Researcher: The target is a STAS domain-containing protein from Intrasporangiaceae, possibly just one domain of it. The site in question is a mostly helical surface with a short stretch of loop.

The target sequence is: MTVEAVRVHGERSLEVTLDPETLLQDLSGIKRKLAPILLDGHGVVSVDIGAVDSLSSVTVAALLRIKRICLARGVEMRVCNPNARNLSVMRRCGMLRAIDATASGGER

The starting minibinder, 63 residues long, is: NIFIDFVVYLYENVRTKKELKKEMRKFKKKMKKLGLEKEYEEFKEEMEGLIDFFFGDEEEEEN

Predicted structure:
């Protein structure tokens, strides 16, 4: 898991990149890694799952934990770069309520 | 995926390790009936690695 803080005028953007090879190891420290960056209580956390080929229960648990941390701090959470299969899984599980994947869903 | 659905359920409804153990037993019985016992054991191993993730917020440490 890679966490980078990006600052844009007036609002902070936190970019979290999930690494499926180290995800389980990273999950035990996720709260510790995110909490200091989220102390201001504003901004957006963008979670990049482009390296995730297939959503596993571990990946879903990670997304839900990040969502809970963001909700506790009043920070918006977004999920970026889901492949079509993973986006479909997220919709079926009701995960898109607070995680708005803005990937082009096509109106057709 | 039945395992992903179960994780979402746990996230929404389980607050203690005792409750987690109870729900895991129920899920194990369901998976055995579906012929998915091996997949359940793999899931269980992953969940044991996630215990701090689910309950780390309930820290009662006072040092």
């Amino acid at each position: 898991m890679t966490v980078e803080a990006v600052r844009v005028h007036g609002e902070r953007s936190l970019e979290v990149t999930l690494d499926p090879e180290t995800l389980l190891q990273d999950l035990s420290g996720i709260k510790r890694k995110l909490a200091p960056i989220l102390l201001d209580g504003h901004g957006v956390v963008s979670v990049d799952i482009g390296a995730v080929d297939s959503l596993s229960s571990v990946t879903v648990a990670a997304l839900l934990r990040i969502k809970r941390i963001c909700l506790a701090r009043g920070v918006e959470m977004r999920v970026c770069n889901p492949n079509a299969r993973n986006l479909s899984v997220m919709r079926r599980c009701g995960m898109l309520r607070a995680i708005d994947a803005t990937a082009s869903g096509g109106e057709r | 995926n039945i395992f992903i659905d179960f994780v979402v359920y746990l996230y929404e409804n389980v607050r203690t390790k005792k409750e987690l153990k109870k729900e895991m037993r129920k899920f194990k019985k369901k998976m055995k009936k579906l012929g998915l016992e091996k997949e359940y054991e793999e899931f269980k191993e992953e969940m044991e690695g996630l215990i701090d993730f689910f309950f780390g917020d309930e820290e009662e440490e006072e040092n």

Modeller: All structures and outcomes here are computed rather than measured, so any effect on binding may be mistaken. The starting design has no reliable pose on the target. Each mutant is compared with the parent, meaning the best design so far.

Researcher: What does Y11R do, in the binder's first helix?

Modeller: It ranks worse than the parent. An aromatic ring gives way to a flexible, positive side chain, but neither design docks convincingly, so no contact explains the drop.

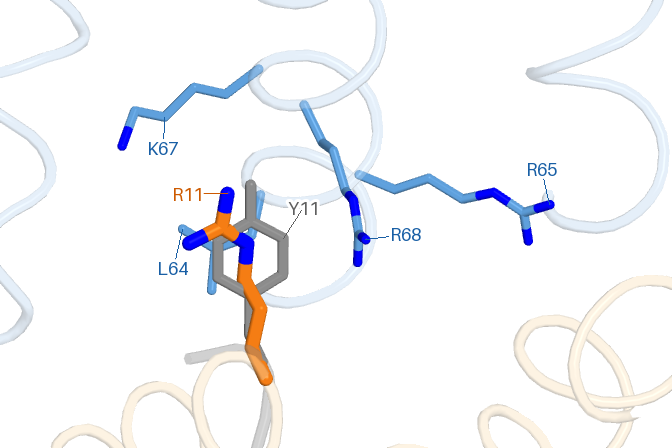
Y11R near target Leu64, Arg65, Lys67 and Arg68, with the old side chain gray, the new one orange and target residues blue. Throughout, dashed lines are the polar contacts of just the one model drawn; only those that persist from model to model count as bonds in the text.

Researcher: How about I4L+F43V, in the first and third helices?

Modeller: This mutant is inferior by the score. Binder position 4 changes shape while staying hydrophobic, and position 43 loses its ring. The placement remains uncertain, and I cannot separate the two effects.

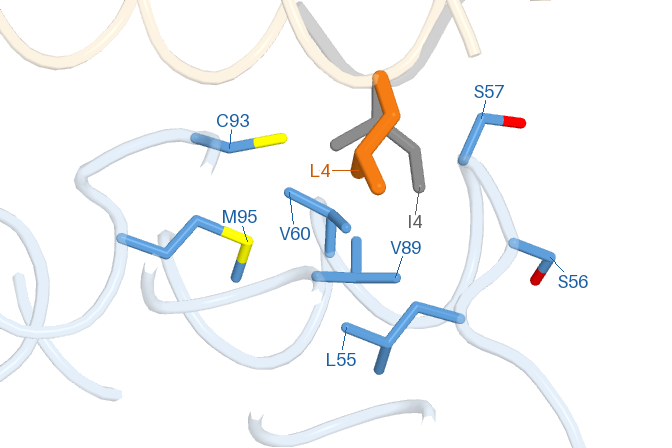
I4L with target Ser56, Ser57, Val60 and Val89.

Researcher: And V8W+F43T+D57W?

Modeller: The three together are predicted to bind worse. They add a bulky tryptophan to each of those helices and put a small polar residue in place of binder Phe43. No dependable pose emerges, and no single mutation can be blamed.

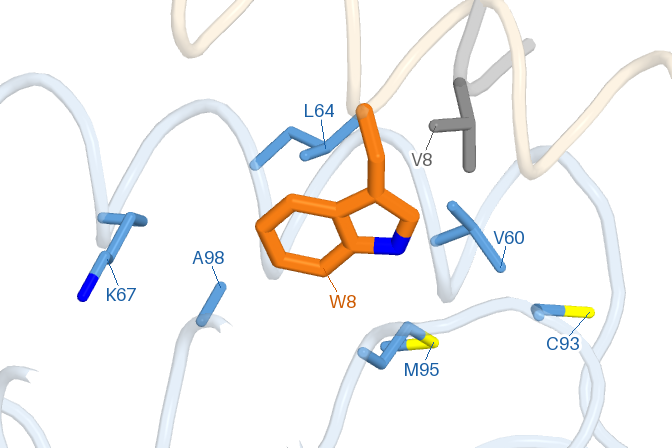
V8W with target Val60, Leu64, Cys93 and Met95.

Researcher: What happens with I4F alone?

Modeller: It ranks below the parent. A flat ring replaces the branched side chain of binder Ile4, and that extra hydrophobic surface does not settle the binder on the target.

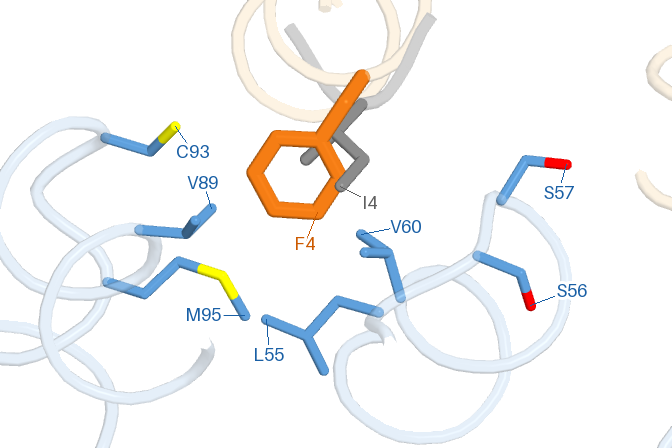
I4F beside target Leu55, Ser56, Ser57 and Val89.

Researcher: What about V8F+F53I?

Modeller: Predicted binding is worse. The binder gains a ring in its first helix and loses one from its third, with no trustworthy interface to show which matters.

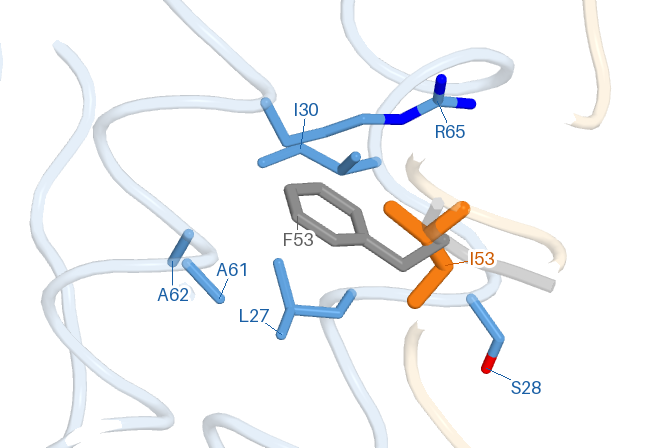
F53I with target Leu27, Ser28, Ile30 and Ala62.

Researcher: How does Y11W fare?

Modeller: It is inferior by the score, and the docking is still unresolved. Neither arginine nor a larger aromatic improves on binder Tyr11 in this parent.

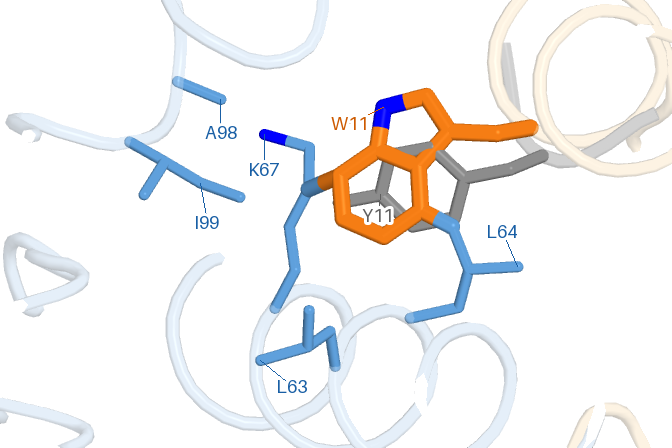
Y11W near target Leu63, Leu64 and Lys67, with the old binder superimposed on the new pose.

Researcher: And F3Y+D5A?

Modeller: That pair ranks worse. It adds a hydroxyl and removes a negative charge near the start of the binder's first helix. With no firm pose, the cause is unclear.

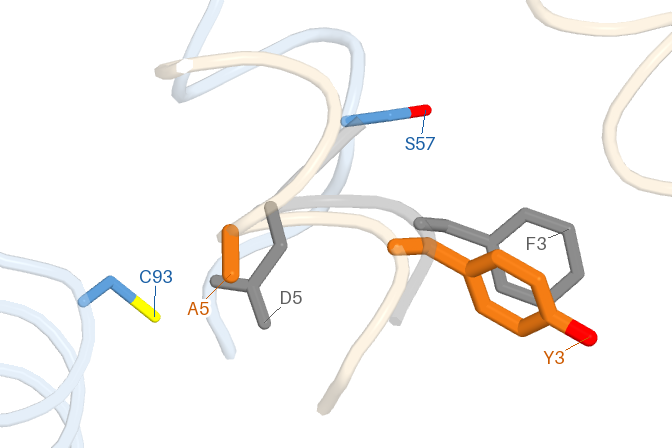
D5A and F3Y with target Ser57 and Cys93.

Researcher: What comes of I4L+D57E?

Modeller: The ranking is about level, so the parent stays. Both mutations are conservative, one keeping a hydrophobic side chain and the other an acid, and the binder still has no definite placement.

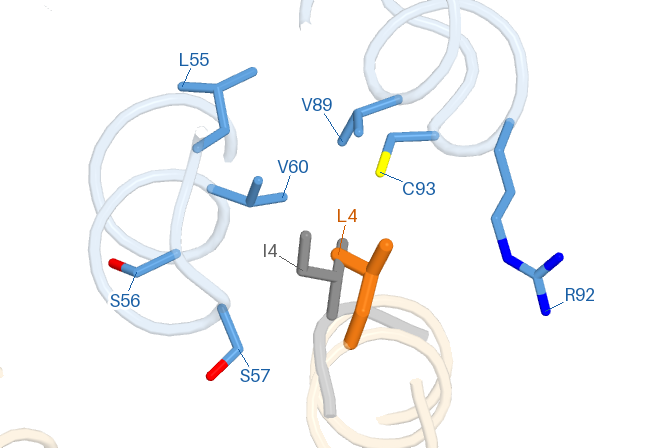
I4L among target Ser56, Ser57, Val89 and Arg92.

Researcher: How about V7I+V8Y+F43S?

Modeller: The mutant is predicted to bind worse. Two neighboring first-helix residues grow while binder Phe43 shrinks to serine. Every mutant so far that loses this ring does worse, but each has other mutations and none offers reliable contacts.

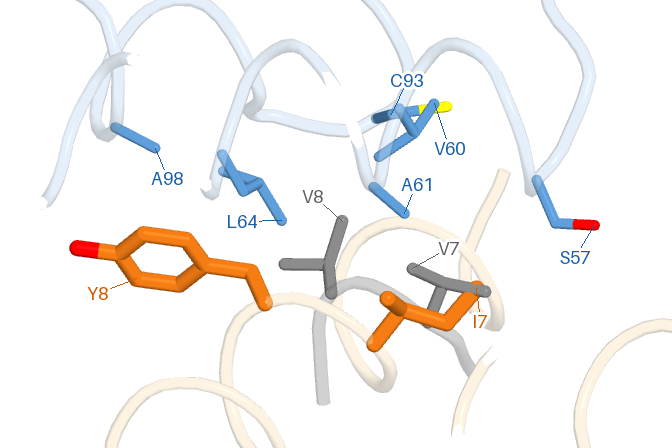
V8Y and V7I with target Ser57, Val60, Ala61 and Leu64.

Researcher: What does D5V+D57E give?

Modeller: A worse rank, again without a credible pose. D57E also appears in the mutant that stays level, so suspicion falls on the loss of binder Asp5, though this does not isolate it.

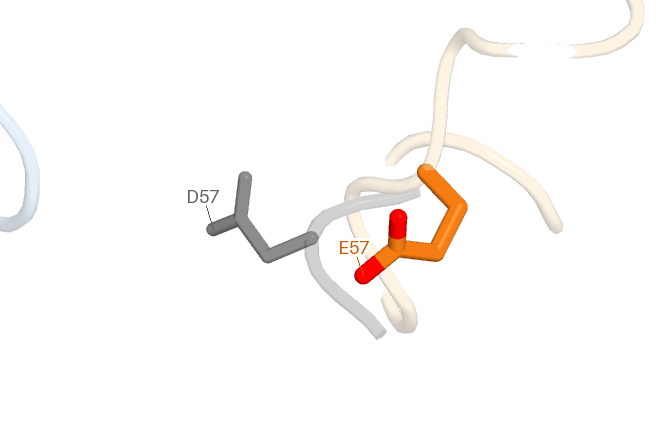
D57E, with the old binder superimposed on the new pose and no target residue close enough to draw.

Researcher: And Y11L+F43W+F53Y?

Modeller: By the score, it is inferior. Three of the binder's aromatics change at once, becoming aliphatic, larger and more polar respectively. The pose stays too uncertain to explain the result.

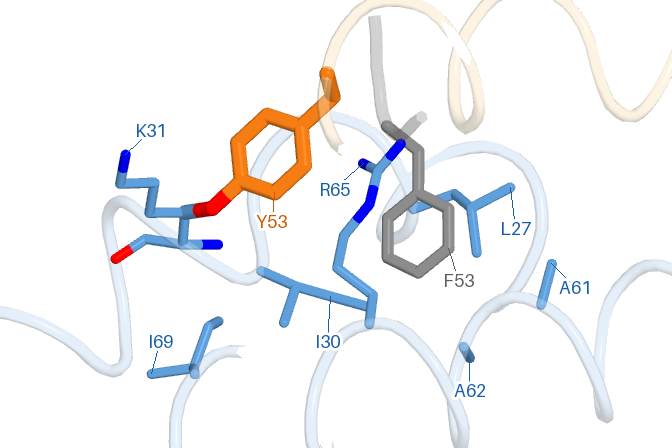
F53Y with target Leu27, Ile30, Lys31 and Arg65.

Researcher: What about D57W by itself?

Modeller: It ranks better and becomes the parent. The binder now has a credible pose, with Trp57, in its third helix, lying against target Lys31, Leu34 and Ile69. A broad indole ring can cover those hydrophobic side chains and the carbon stem of the lysine, which a short, charged aspartate cannot, so it probably acts as an anchor. This also suggests that V8W, F43T or both cancel its benefit in the earlier triple mutant.

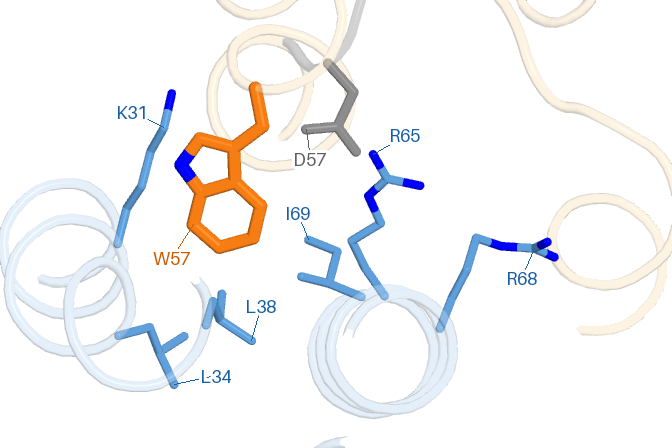
D57W with target Lys31, Leu34, Leu38 and Ile69.

Researcher: What does W57P do to this parent?

Modeller: It is predicted to bind worse. The ring that meets target Lys31, Leu34 and Ile69 is gone, and so is the reliable pose. Proline offers much less surface and tends to disrupt helices, and either could contribute.

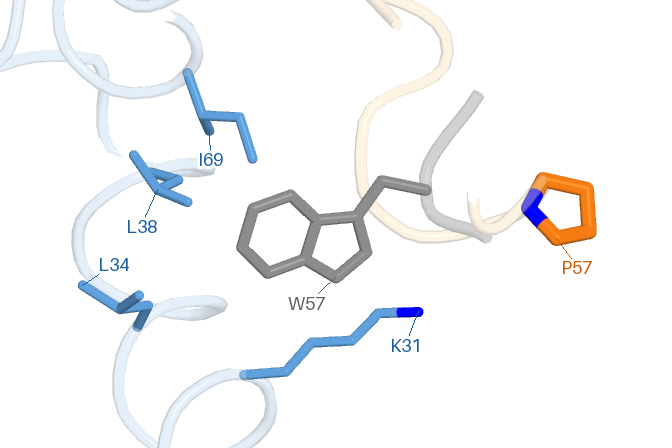
W57P superimposed on the parent's pose, with target Lys31, Leu34, Leu38 and Ile69.

Researcher: How does F43L+F55Y compare?

Modeller: It ranks worse, and the docking becomes uncertain. In the parent, binder Phe43 rests against target Ser57, while Phe55 has no consistent target contact. Losing the ring at 43 is the more obvious suspect, though the new hydroxyl at 55 could matter too.

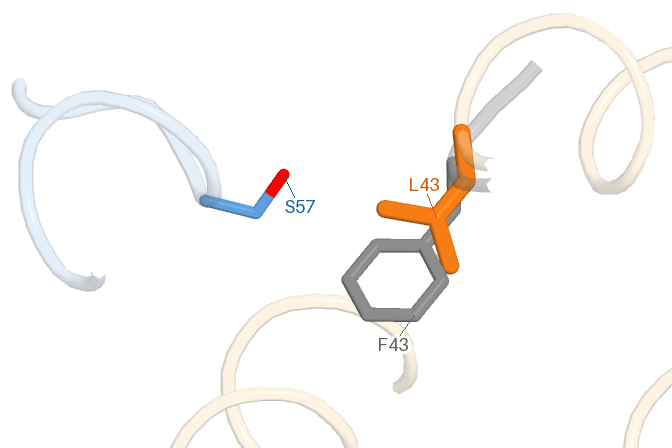
F43L beside target Ser57.

Researcher: And F3W+V7I?

Modeller: The score is essentially unchanged, and the parent is kept. Binder position 3 only grazes target Ser57 with either ring. Binder Ile7 keeps the valine's contacts with target Ser57 and Ala61 but loses Val60. Elsewhere, binder Leu50 gains target Ala61, while binder Arg15 and Phe54 leave target Arg68 and Arg65 respectively. The added bulk seems to rearrange contacts for no net gain.

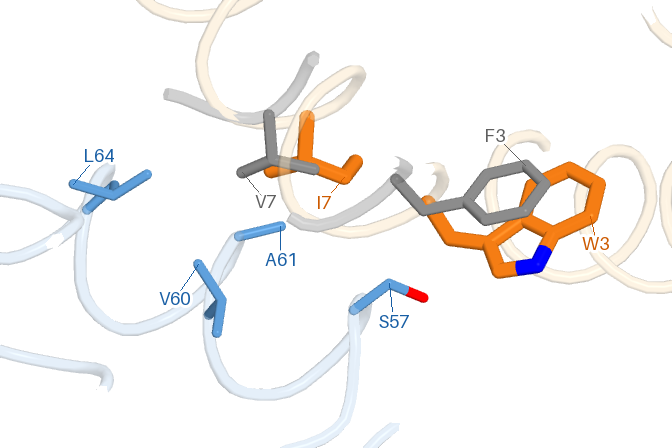
V7I and F3W with target Ser57, Val60, Ala61 and Leu64.

Researcher: What about V7L+L50Q+E58Y?

Modeller: Predicted binding is far worse, and no reliable pose survives. In the parent, binder Val7 fits against target Ser57, Val60 and Ala61, binder Leu50 covers target Leu24, Leu27 and Val58, and binder Glu58 has no steady partner. A polar glutamine on that hydrophobic patch is a plausible cause, but the longer leucine at 7 or the tyrosine at 58 may share the responsibility.

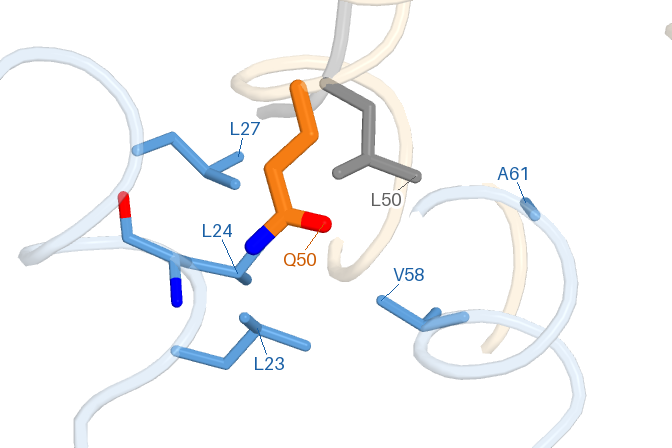
L50Q superimposed on the parent's pose, with target Leu24, Leu27, Val58 and Ala61.

Researcher: How does V8I+L50I+F55M do?

Modeller: It is superior by the score, and all three mutations carry forward. Binder Ile8 keeps the valine's contact with target Cys93 and also reaches Arg92. Binder Ile50 retains target Leu27 and Val58, trading Leu24 for Ala61 and Ala62, while binder Met55 just brushes target Arg65. Binder Arg15 and Phe54 lose their contacts with target Arg68 and Arg65. Modest hydrophobic reshaping may improve the fit, but no mutation can take the credit alone.

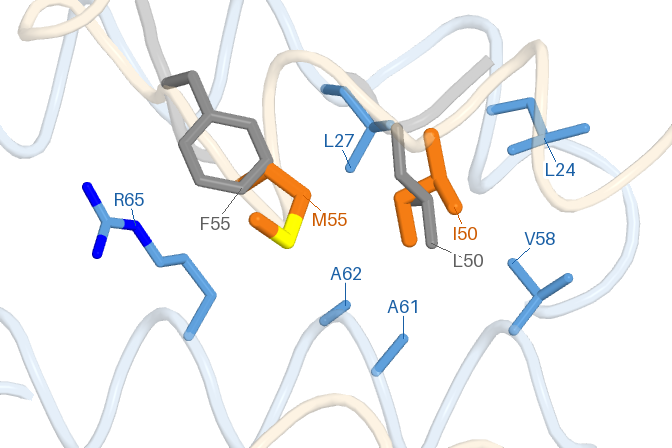
L50I and F55M with target Leu27, Val58, Ala61, Ala62 and Arg65.

Researcher: What happens with E46K+M47I, in the third helix?

Modeller: This mutant ranks far better and is the new parent. Binder position 46 touches target Val58 as either glutamate or lysine, and Ile47 now joins it, whereas the methionine has no steady contact. Farther along, binder Phe54 gains target Leu27 and Ala62, binder Phe53 trades target Ile30 and Ala62 for Ser28, and binder Ile50 loses target Ala62. I infer that the helix seats better around target Val58. These contacts do not show what the charge reversal contributes, so the gain belongs to the pair.

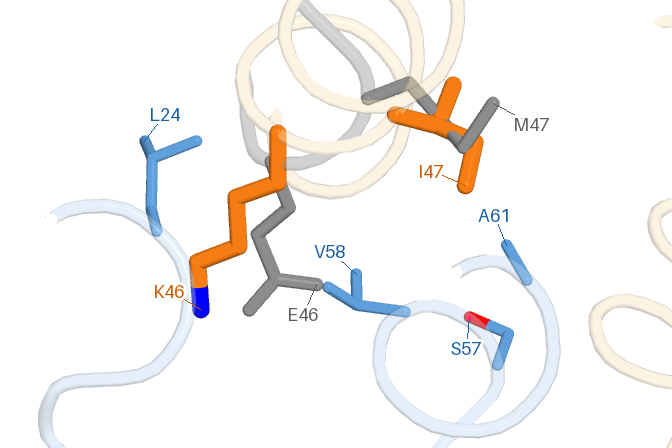
E46K and M47I with target Leu24, Ser57, Val58 and Ala61.

Researcher: And N1D+I50L+W57D?

Modeller: It is predicted to bind far worse. Binder Asp1, in the terminal loop, forms a salt bridge with target Arg92, which the asparagine only skims. Binder Leu50 adds target Leu27, Ala61, Ala62 and Arg65 to the isoleucine's Leu24 and Val58. But binder Asp57 has only a salt bridge to target Lys31, where the tryptophan covers Lys31, Leu34, Leu38 and Ile69. Binder Glu58 also leaves target Ile69, and binder Glu60 and Glu61 lose their salt bridges to target Lys31 and Arg73. Given the single mutations at 57, losing the ring is the likeliest cause, and the new contacts do not compensate.

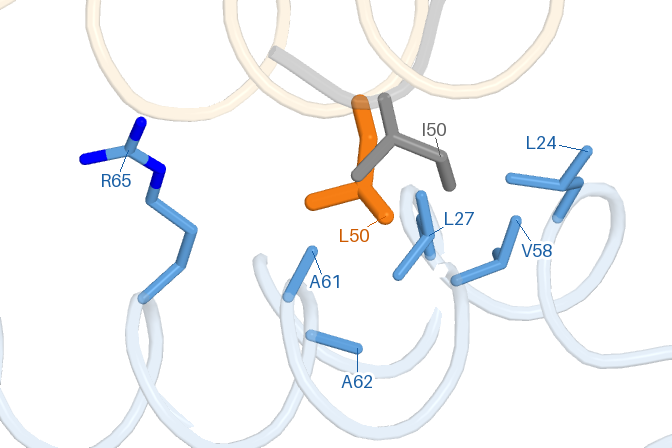
I50L with target Leu24, Leu27, Val58, Ala61, Ala62 and Arg65.

Researcher: Which design comes out best overall?

Modeller: The one carrying V8I+E46K+M47I+L50I+F55M+D57W. It ranks far better than the start, and its interface is predicted with confidence.

Its sequence is: NIFIDFVIYLYENVRTKKELKKEMRKFKKKMKKLGLEKEYEEFKEKIEGIIDFFMGWEEEEEN

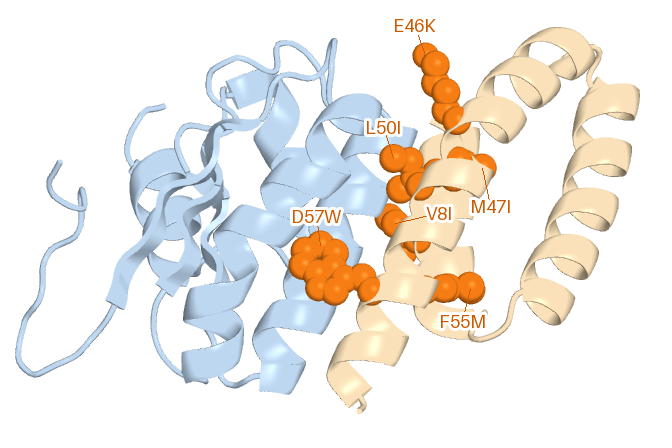
The whole final complex, with the target pale blue, the binder pale orange and side chains that differ from the start as orange spheres.

Researcher: So what does this target want from a binder?

Modeller: The predictions favor two helices presenting hydrophobic side chains, with acids at the edges. The clearest preference is for a large aromatic at binder position 57, where tryptophan covers target Lys31, Leu34, Leu38 and Ile69. Nearby, binder Phe53 and Phe54 share target Leu27, with Phe54 extending to Ala62, Arg65, Ile66 and Ile69. Branched hydrophobic residues at binder positions 47 and 50 join Lys46 around target Val58, and binder Phe43 meets target Ser57.

On the first helix, the modelled fit uses compact aliphatic residues: binder Ile4 against target Ser56, Ser57 and Val89, binder Val7 against target Ser57, Val60 and Ala61, and binder Ile8 against target Cys93. Binder Tyr11 lies on target Leu64 and Arg68, with a backbone hydrogen bond to the latter. Among the acids, binder Asp5 pairs with target Arg92, Glu58 with Arg65 and Arg68, Glu60 with Lys31, and Glu61 with Arg73.

The predictions argue against proline or an acid in place of binder Trp57, even when the acid gains a salt bridge. More tentatively, since the evidence comes from combined mutations or uncertain poses, they disfavor a polar residue at binder position 50, bulky rings at 4 and 8, and replacing Asp5, Tyr11 or Phe43.